Side-chain recognition between a minibinder and a response regulatory domain

The target, from a response regulatory domain-containing protein of Pseudodesulfovibrio: MNVVNCSILIVDDSEDFLNLLLTYLDDTGCTVAVARDGEDAVDLCERKRFDLIIMDIIMPLMDGVDAIRAIRRMEAQTRRSPTPILAISGEGSLQTGVDSMDAGATRMLVKPITGQDLQSTVMEMMGKTTR

The starting design, a 74-residue minibinder: RSFRERALEHMVRVSLEEVERIISENLGNGLSFEPFRDSEGRVISVAIEADRGDERILILANGNKAKLAVLPKR

Predicted structure:
């Protein structure tokens, strides 16, 4: 089942993981934009509303968490509703989860993830219920 | 009743050390984190879920306390 007229921003500087995400999302039919870092992500979000942001965060690389904070600050400053943000982390720990939630992520998944898990999470977060 | 509803009825207190052990044991089992909110929408903890095929796990944890439910899938 495709999600019609949806737009997704992927924030990721890893070509291999980016390609994997694009493969998993191909069935959704959503338009996908890519940002290579947090500054690019904020610039794109200022120019266009996305239905979902997928943030690839890599601990201990804190750029992803900082990018989430920057997007939330931009949304608050411009009086926008929070865009759903799905964080994806290569490191699973309670602290990583807490830091991501404190930064404003809507949900975090920990690698490895299956295409099915990603698709169902994306559908749920964009307001499509599969239940 | 949903898994979340059933799990909330069966939560038992666990240590934060146990939470970290459960997280490490469930990498690859759909491990996910989201905010857990009270009836007023305030974030009061982090909800952590995993699915091991025959069981589903819910953890509610904040900086001091954690609760755990492990339930068989129906």

The site on the target comprises a loop from G90 to S93, a helix bearing L94, V98 and M101, and a strand from R107 to V110, with their adjoining residues. In the starting design, binder F33 forms a backbone hydrogen bond with M108 of that strand, while the binder's second helix meets L94. All structures and outcomes here are computed, and no affinity has been measured. Every substitution is made in the binder, and each variant is built on and compared with the best design so far.

1. L27K replaces a loop leucine that only grazes target V110. The mutant looks like an improvement in predicted binding. Lysine rests against V110 and hydrogen-bonds to the backbone of target E91, although binder I23 loses contact with target G92. The gain probably reflects the two-part nature of lysine: its hydrocarbon stem can cover a nonpolar group while its amine reaches a backbone carbonyl. L27K is carried forward.

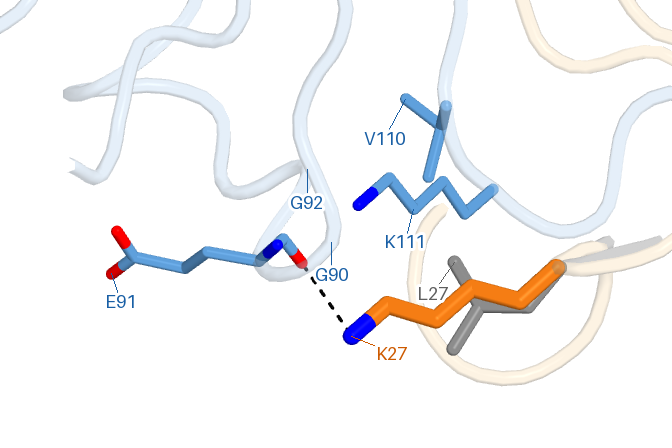
L27K beside target E91 and V110, with the old side chain in gray, the new one in orange and the target's residues in blue. In every panel, a dashed line is a polar contact in that particular model; the text counts only contacts that most of the models share.

2. K27A shortens the lysine that now bridges target E91 and V110. The variant's predicted affinity decreases. Alanine loses both interactions and merely brushes target K111 and P112, and the return of binder I23 to target G92 does not compensate. Since leucine also falls short of lysine, the position appears to reward reach combined with a hydrogen-bond donor. K27 stays.

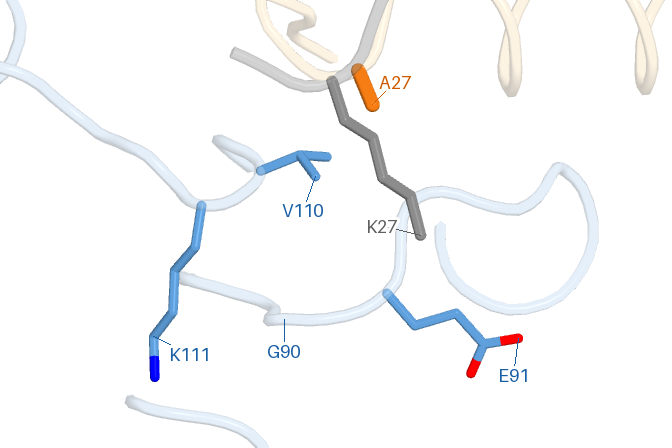
K27A, shown with target G90, E91, V110 and K111.

3. E34M changes a glutamate in the binder's first strand that lies against target R107. In summary, the prediction is a neutral change. Methionine lies against R107 too, suggesting that an uncharged chain can serve as well as an acidic one alongside this arginine. The substitution is not adopted.

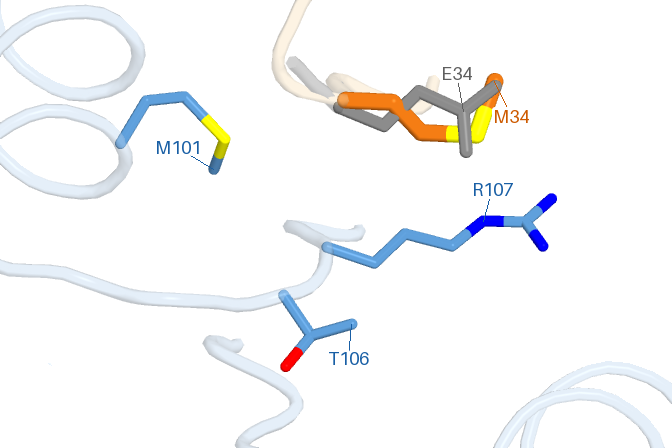
E34M, shown with target M101, T106 and R107.

4. E20D/G63R alters a helix glutamate, which touches target L94 and hydrogen-bonds to its backbone, and a loop glycine that has no persistent contact with the target. The double mutant looks like a step forward in the modelling. D20 keeps the hydrogen bond but gives up the nonpolar contact, while binder L16 now meets L94. R63 lies against target V98 and forms salt bridges with D99 and D102. An arginine is well suited to a helix face that sets acidic groups beside a hydrophobic one, but this variant alone cannot apportion the credit. Both substitutions are kept.

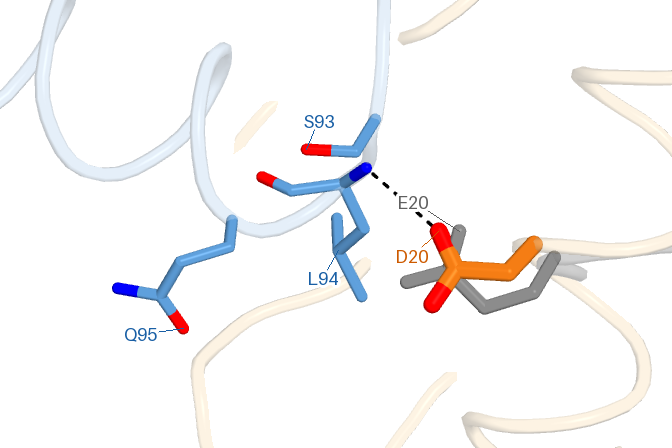
The E20D substitution of E20D/G63R, shown with target S93, L94 and Q95.

5. F36I replaces a phenylalanine in the first strand that makes no lasting contact with the target. Computed affinity increases. Isoleucine does not engage the target either, but binder V43 gains a contact with target M101. The effect is presumably indirect, perhaps because a β-branched residue favors the strand and adjusts the nearby loop; the contacts do not settle the cause. F36I joins the best design so far.

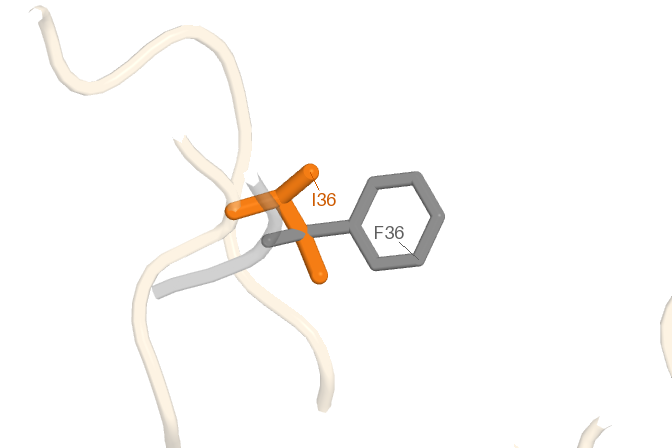
F36I, with no target residue near enough to be drawn.

6. P35N removes a proline that sits against target M101. The predicted result is a large setback. Asparagine keeps the M101 contact and adds hydrogen bonds to the backbones of target A105 and T106. Elsewhere, however, binder K27 loses its bond to target E91, and binder S32 and E34 lose their hydrogen bond and salt bridge to target R107. Proline may hold the strand in a shape that serves the rest of the interface, so that new local bonds come at a greater cost further away. P35 is retained.

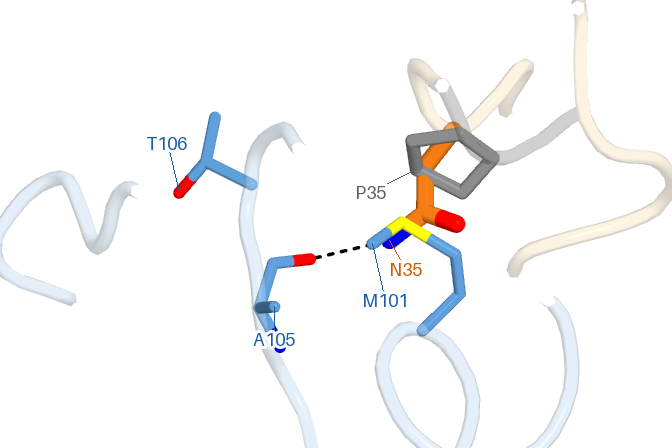
P35N, shown with target M101, A105 and T106.

7. D20E/K27A changes the aspartate bonded to the backbone of target L94 and the lysine that, in this design, touches target V110 and bonds to the backbones of both G90 and E91. The mutant looks like a step backward for predicted binding. E20 keeps its hydrogen bond and adds nonpolar contact with L94, but A27 has no stable partner. Binder V19 also leaves target L94, and S32 loses its bond to target R107. Given variant 2, removal of the lysine is the likelier cause. Neither substitution is kept.

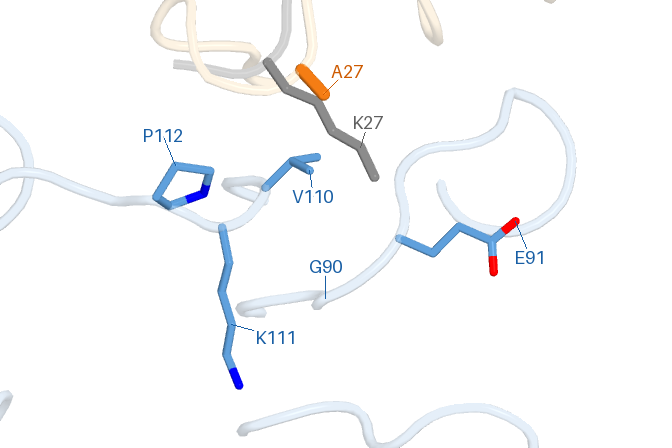
The K27A substitution of D20E/K27A, shown with target G90, E91, V110 and P112.

8. V43I enlarges a loop valine that touches target M101. Affinity is predicted to be maintained. Isoleucine meets the same methionine and finds no further partner, so the extra carbon seems to have little to cover. The design keeps V43.

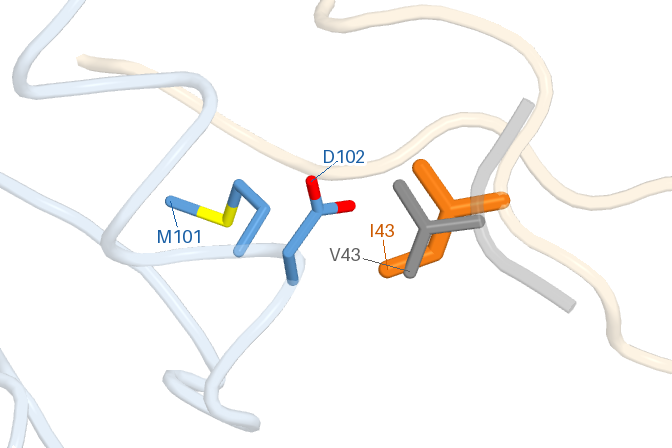
V43I, shown with target M101 and D102.

9. D20E, now on its own, lengthens the aspartate that hydrogen-bonds to the backbone of target L94. The computed outcome is a neutral change. Glutamate preserves the bond and touches target S93 and L94, while binder I23 loses contact with S93. Either acid evidently serves, which points to G63R as the likely source of the gain in variant 4 and to K27A as the source of the loss in variant 7. D20 remains.

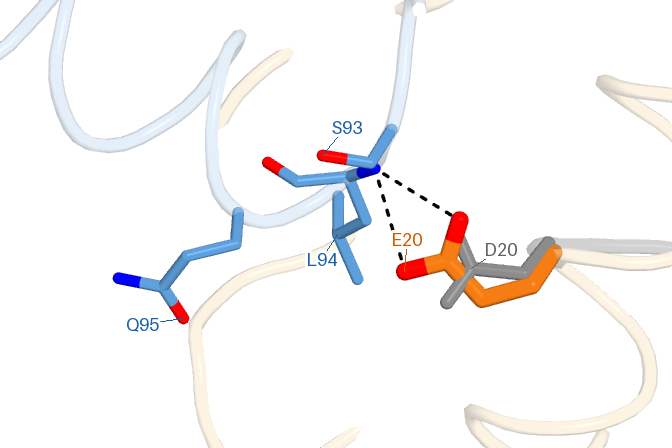
D20E, shown with target S93, L94 and Q95.

10. D20I puts a nonpolar side chain in place of that same backbone-bonded aspartate. In the prediction, this looks like a long step backward. Isoleucine makes no sustained contact, and the binder also loses the contacts of V19 with target L94, I23 with S93, and S32 with R107. L94 lies at the start of a helix, where backbone NH groups commonly lack partners. A carboxylate from either aspartate or glutamate can accept a bond from such a group and probably anchors the binder's helix, whereas isoleucine cannot. The substitution is discarded.

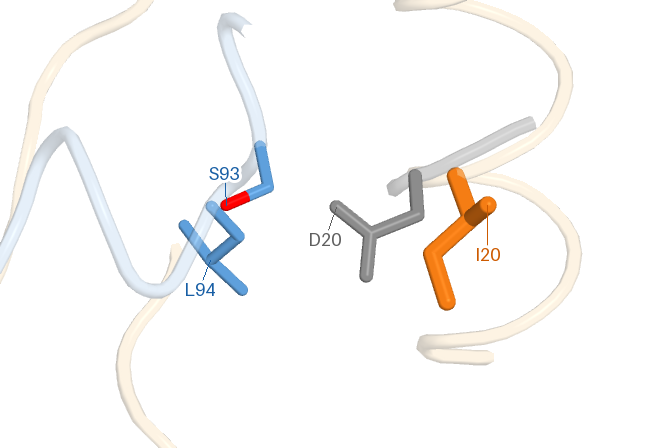
D20I, shown with target S93 and L94.

11. S32D/D51V changes a serine that hydrogen-bonds to target R107 and an aspartate in the second strand with no regular target contact. The variant's modelled affinity falls. D32 forms a salt bridge with R107 and touches target L109, while V51 remains out of contact. These apparently favorable contacts do not explain the decline, and it cannot be assigned to either substitution alone. Both are left behind.

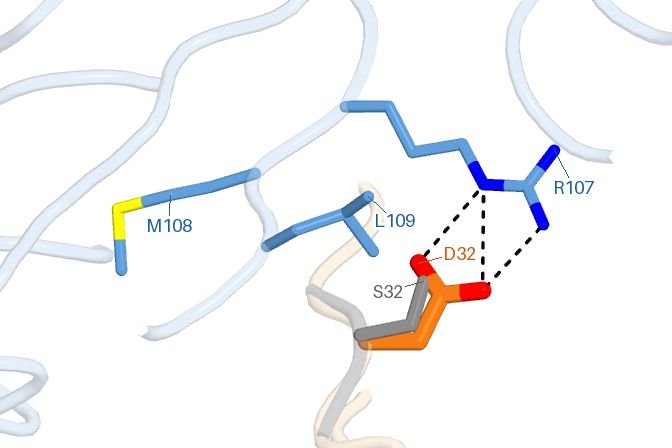
The S32D substitution of S32D/D51V, shown with target R107, M108 and L109.

12. G28I adds a branched side chain at a loop glycine that only skims target P112. The prediction amounts to a severe setback. Isoleucine finds no lasting partner, and the neighboring K27 loses its hydrogen bond to target E91. Glycine permits backbone angles that isoleucine resists, and the loop may need them to present the lysine. G28 stays.

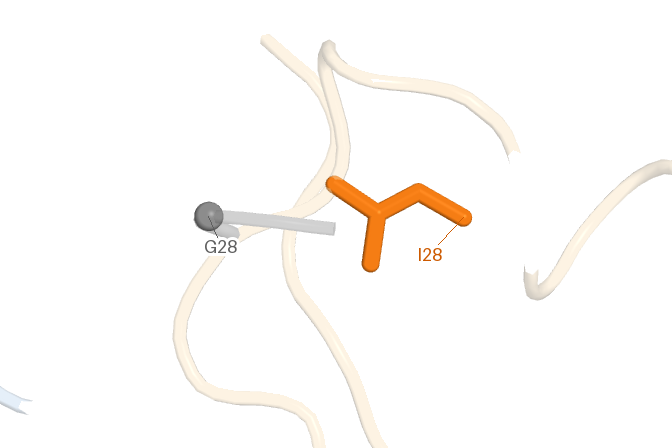
G28I, with the old binder laid onto the new pose and no target residue near enough to be drawn.

13. R13E reverses the charge of a loop residue that does not consistently touch the target. The mutant appears to leave predicted binding much as it was. Glutamate is likewise out of contact, so charge at this position probably matters little to recognition. R13 is left in place.

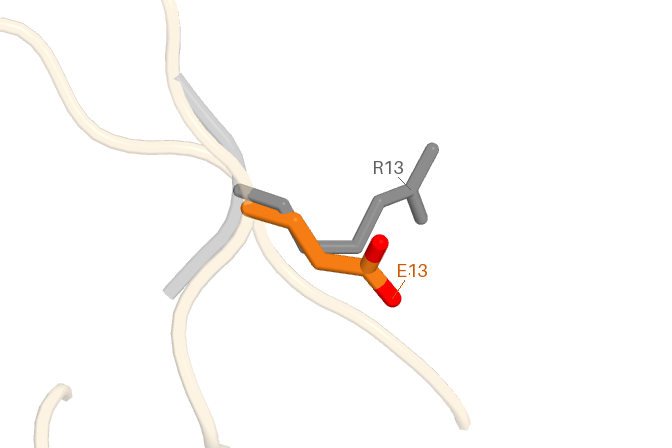
R13E, with no target residue close enough to appear.

14. E34F replaces the glutamate that lies along target R107 and, in the best design so far, also forms a salt bridge with it. Expected affinity holds steady. Phenylalanine gives up the salt bridge but still rests against the arginine. As with methionine, contact along the side chain seems to be sufficient. The substitution is not taken up.

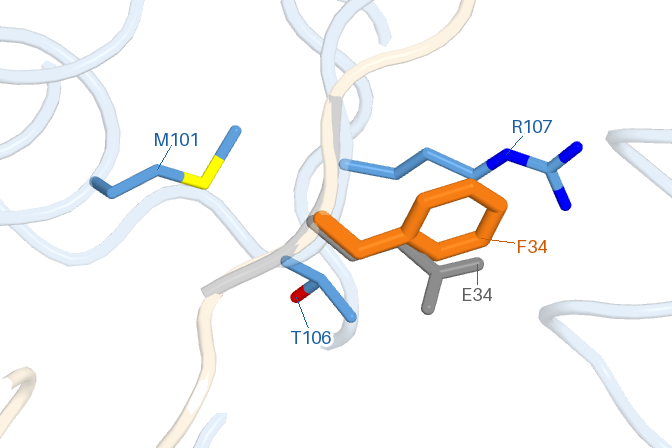
E34F, shown with target M101, T106 and R107.

15. E34R reverses the charge of the same partner of target R107. The predicted change is again neutral. R34 stays against R107 despite their like charges and forms a salt bridge with target E124, which may offset any repulsion. With acidic, basic, aliphatic and aromatic residues all faring alike, position 34 appears permissive. E34 is kept.

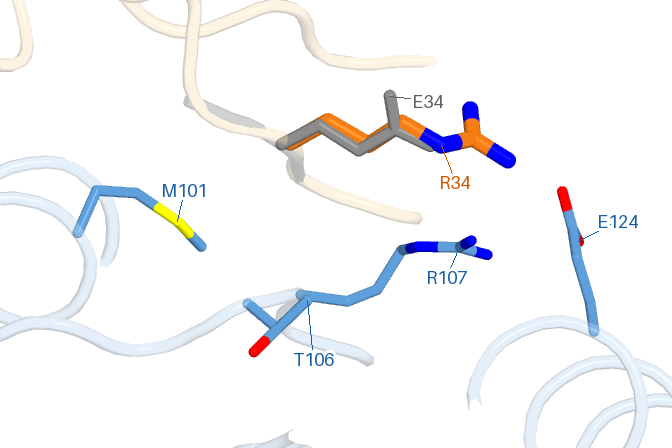
E34R, shown with target R107 and E124.

16. F33L reduces the phenylalanine that lies against target G97, M108 and V110 and shares a backbone hydrogen bond with M108. This mutant looks like a step backward in computed binding. Leucine retains both interactions with M108 but no longer reaches G97 or V110, and binder S32 loses its bond to target R107. Because G97 has no side chain, it probably leaves a hollow between helix and strand that an aromatic ring fills better than leucine. F33 is retained.

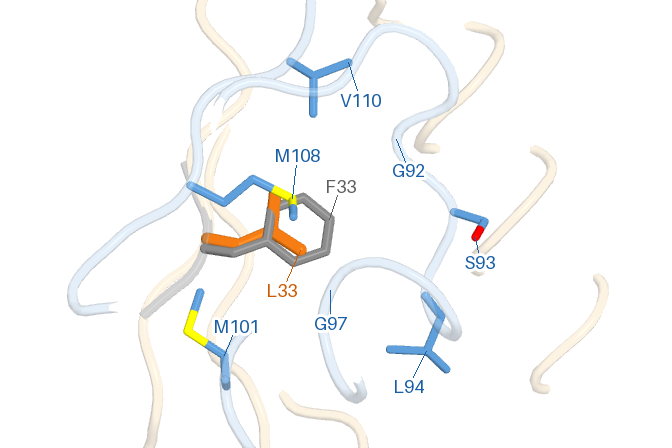
F33L, shown with target G97, M108 and V110 among the surrounding residues.

The best design overall is that of variant 5, carrying E20D/L27K/F36I/G63R. It is predicted to bind far better than the starting design, and its interface is modelled with confidence.

Its sequence: RSFRERALEHMVRVSLEEVDRIISENKGNGLSFEPIRDSEGRVISVAIEADRGDERILILANRNKAKLAVLPKR

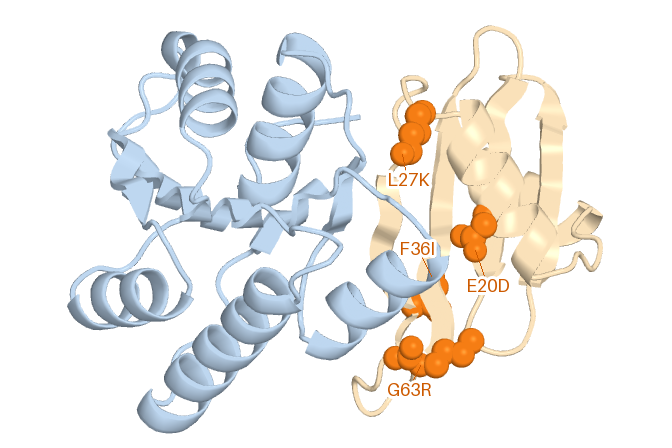
The whole final complex, with the target in pale blue, the binder in pale orange and the side chains that differ from the start as orange spheres.

For this target, the predictions favor a nonpolar center bordered by polar anchors. At the center, binder F33 pairs with the backbone of target M108 and covers G97 and V110, where an aromatic ring is preferred to leucine. Binder L16, V19, I23 and A61 gather around target L94, and P35, V43 and V46 meet M101, with valine or isoleucine equally acceptable at 43. The favored anchors are an acid at binder position 20 for the L94 backbone, a lysine at 27 for V110 and the G90 and E91 backbones, and, by inference, an arginine at 63 for V98, D99 and D102. The predictions also favor G28, P35 and I36, probably for the shape they give the binder, while positions 13 and 34 tolerate the changes tried. They argue against a nonpolar residue at 20, shortening the side chains at 27 or 33, and giving up the glycine at 28 or the proline at 35. Above all, they suggest judging an added hydrogen bond or salt bridge by what happens to the whole interface.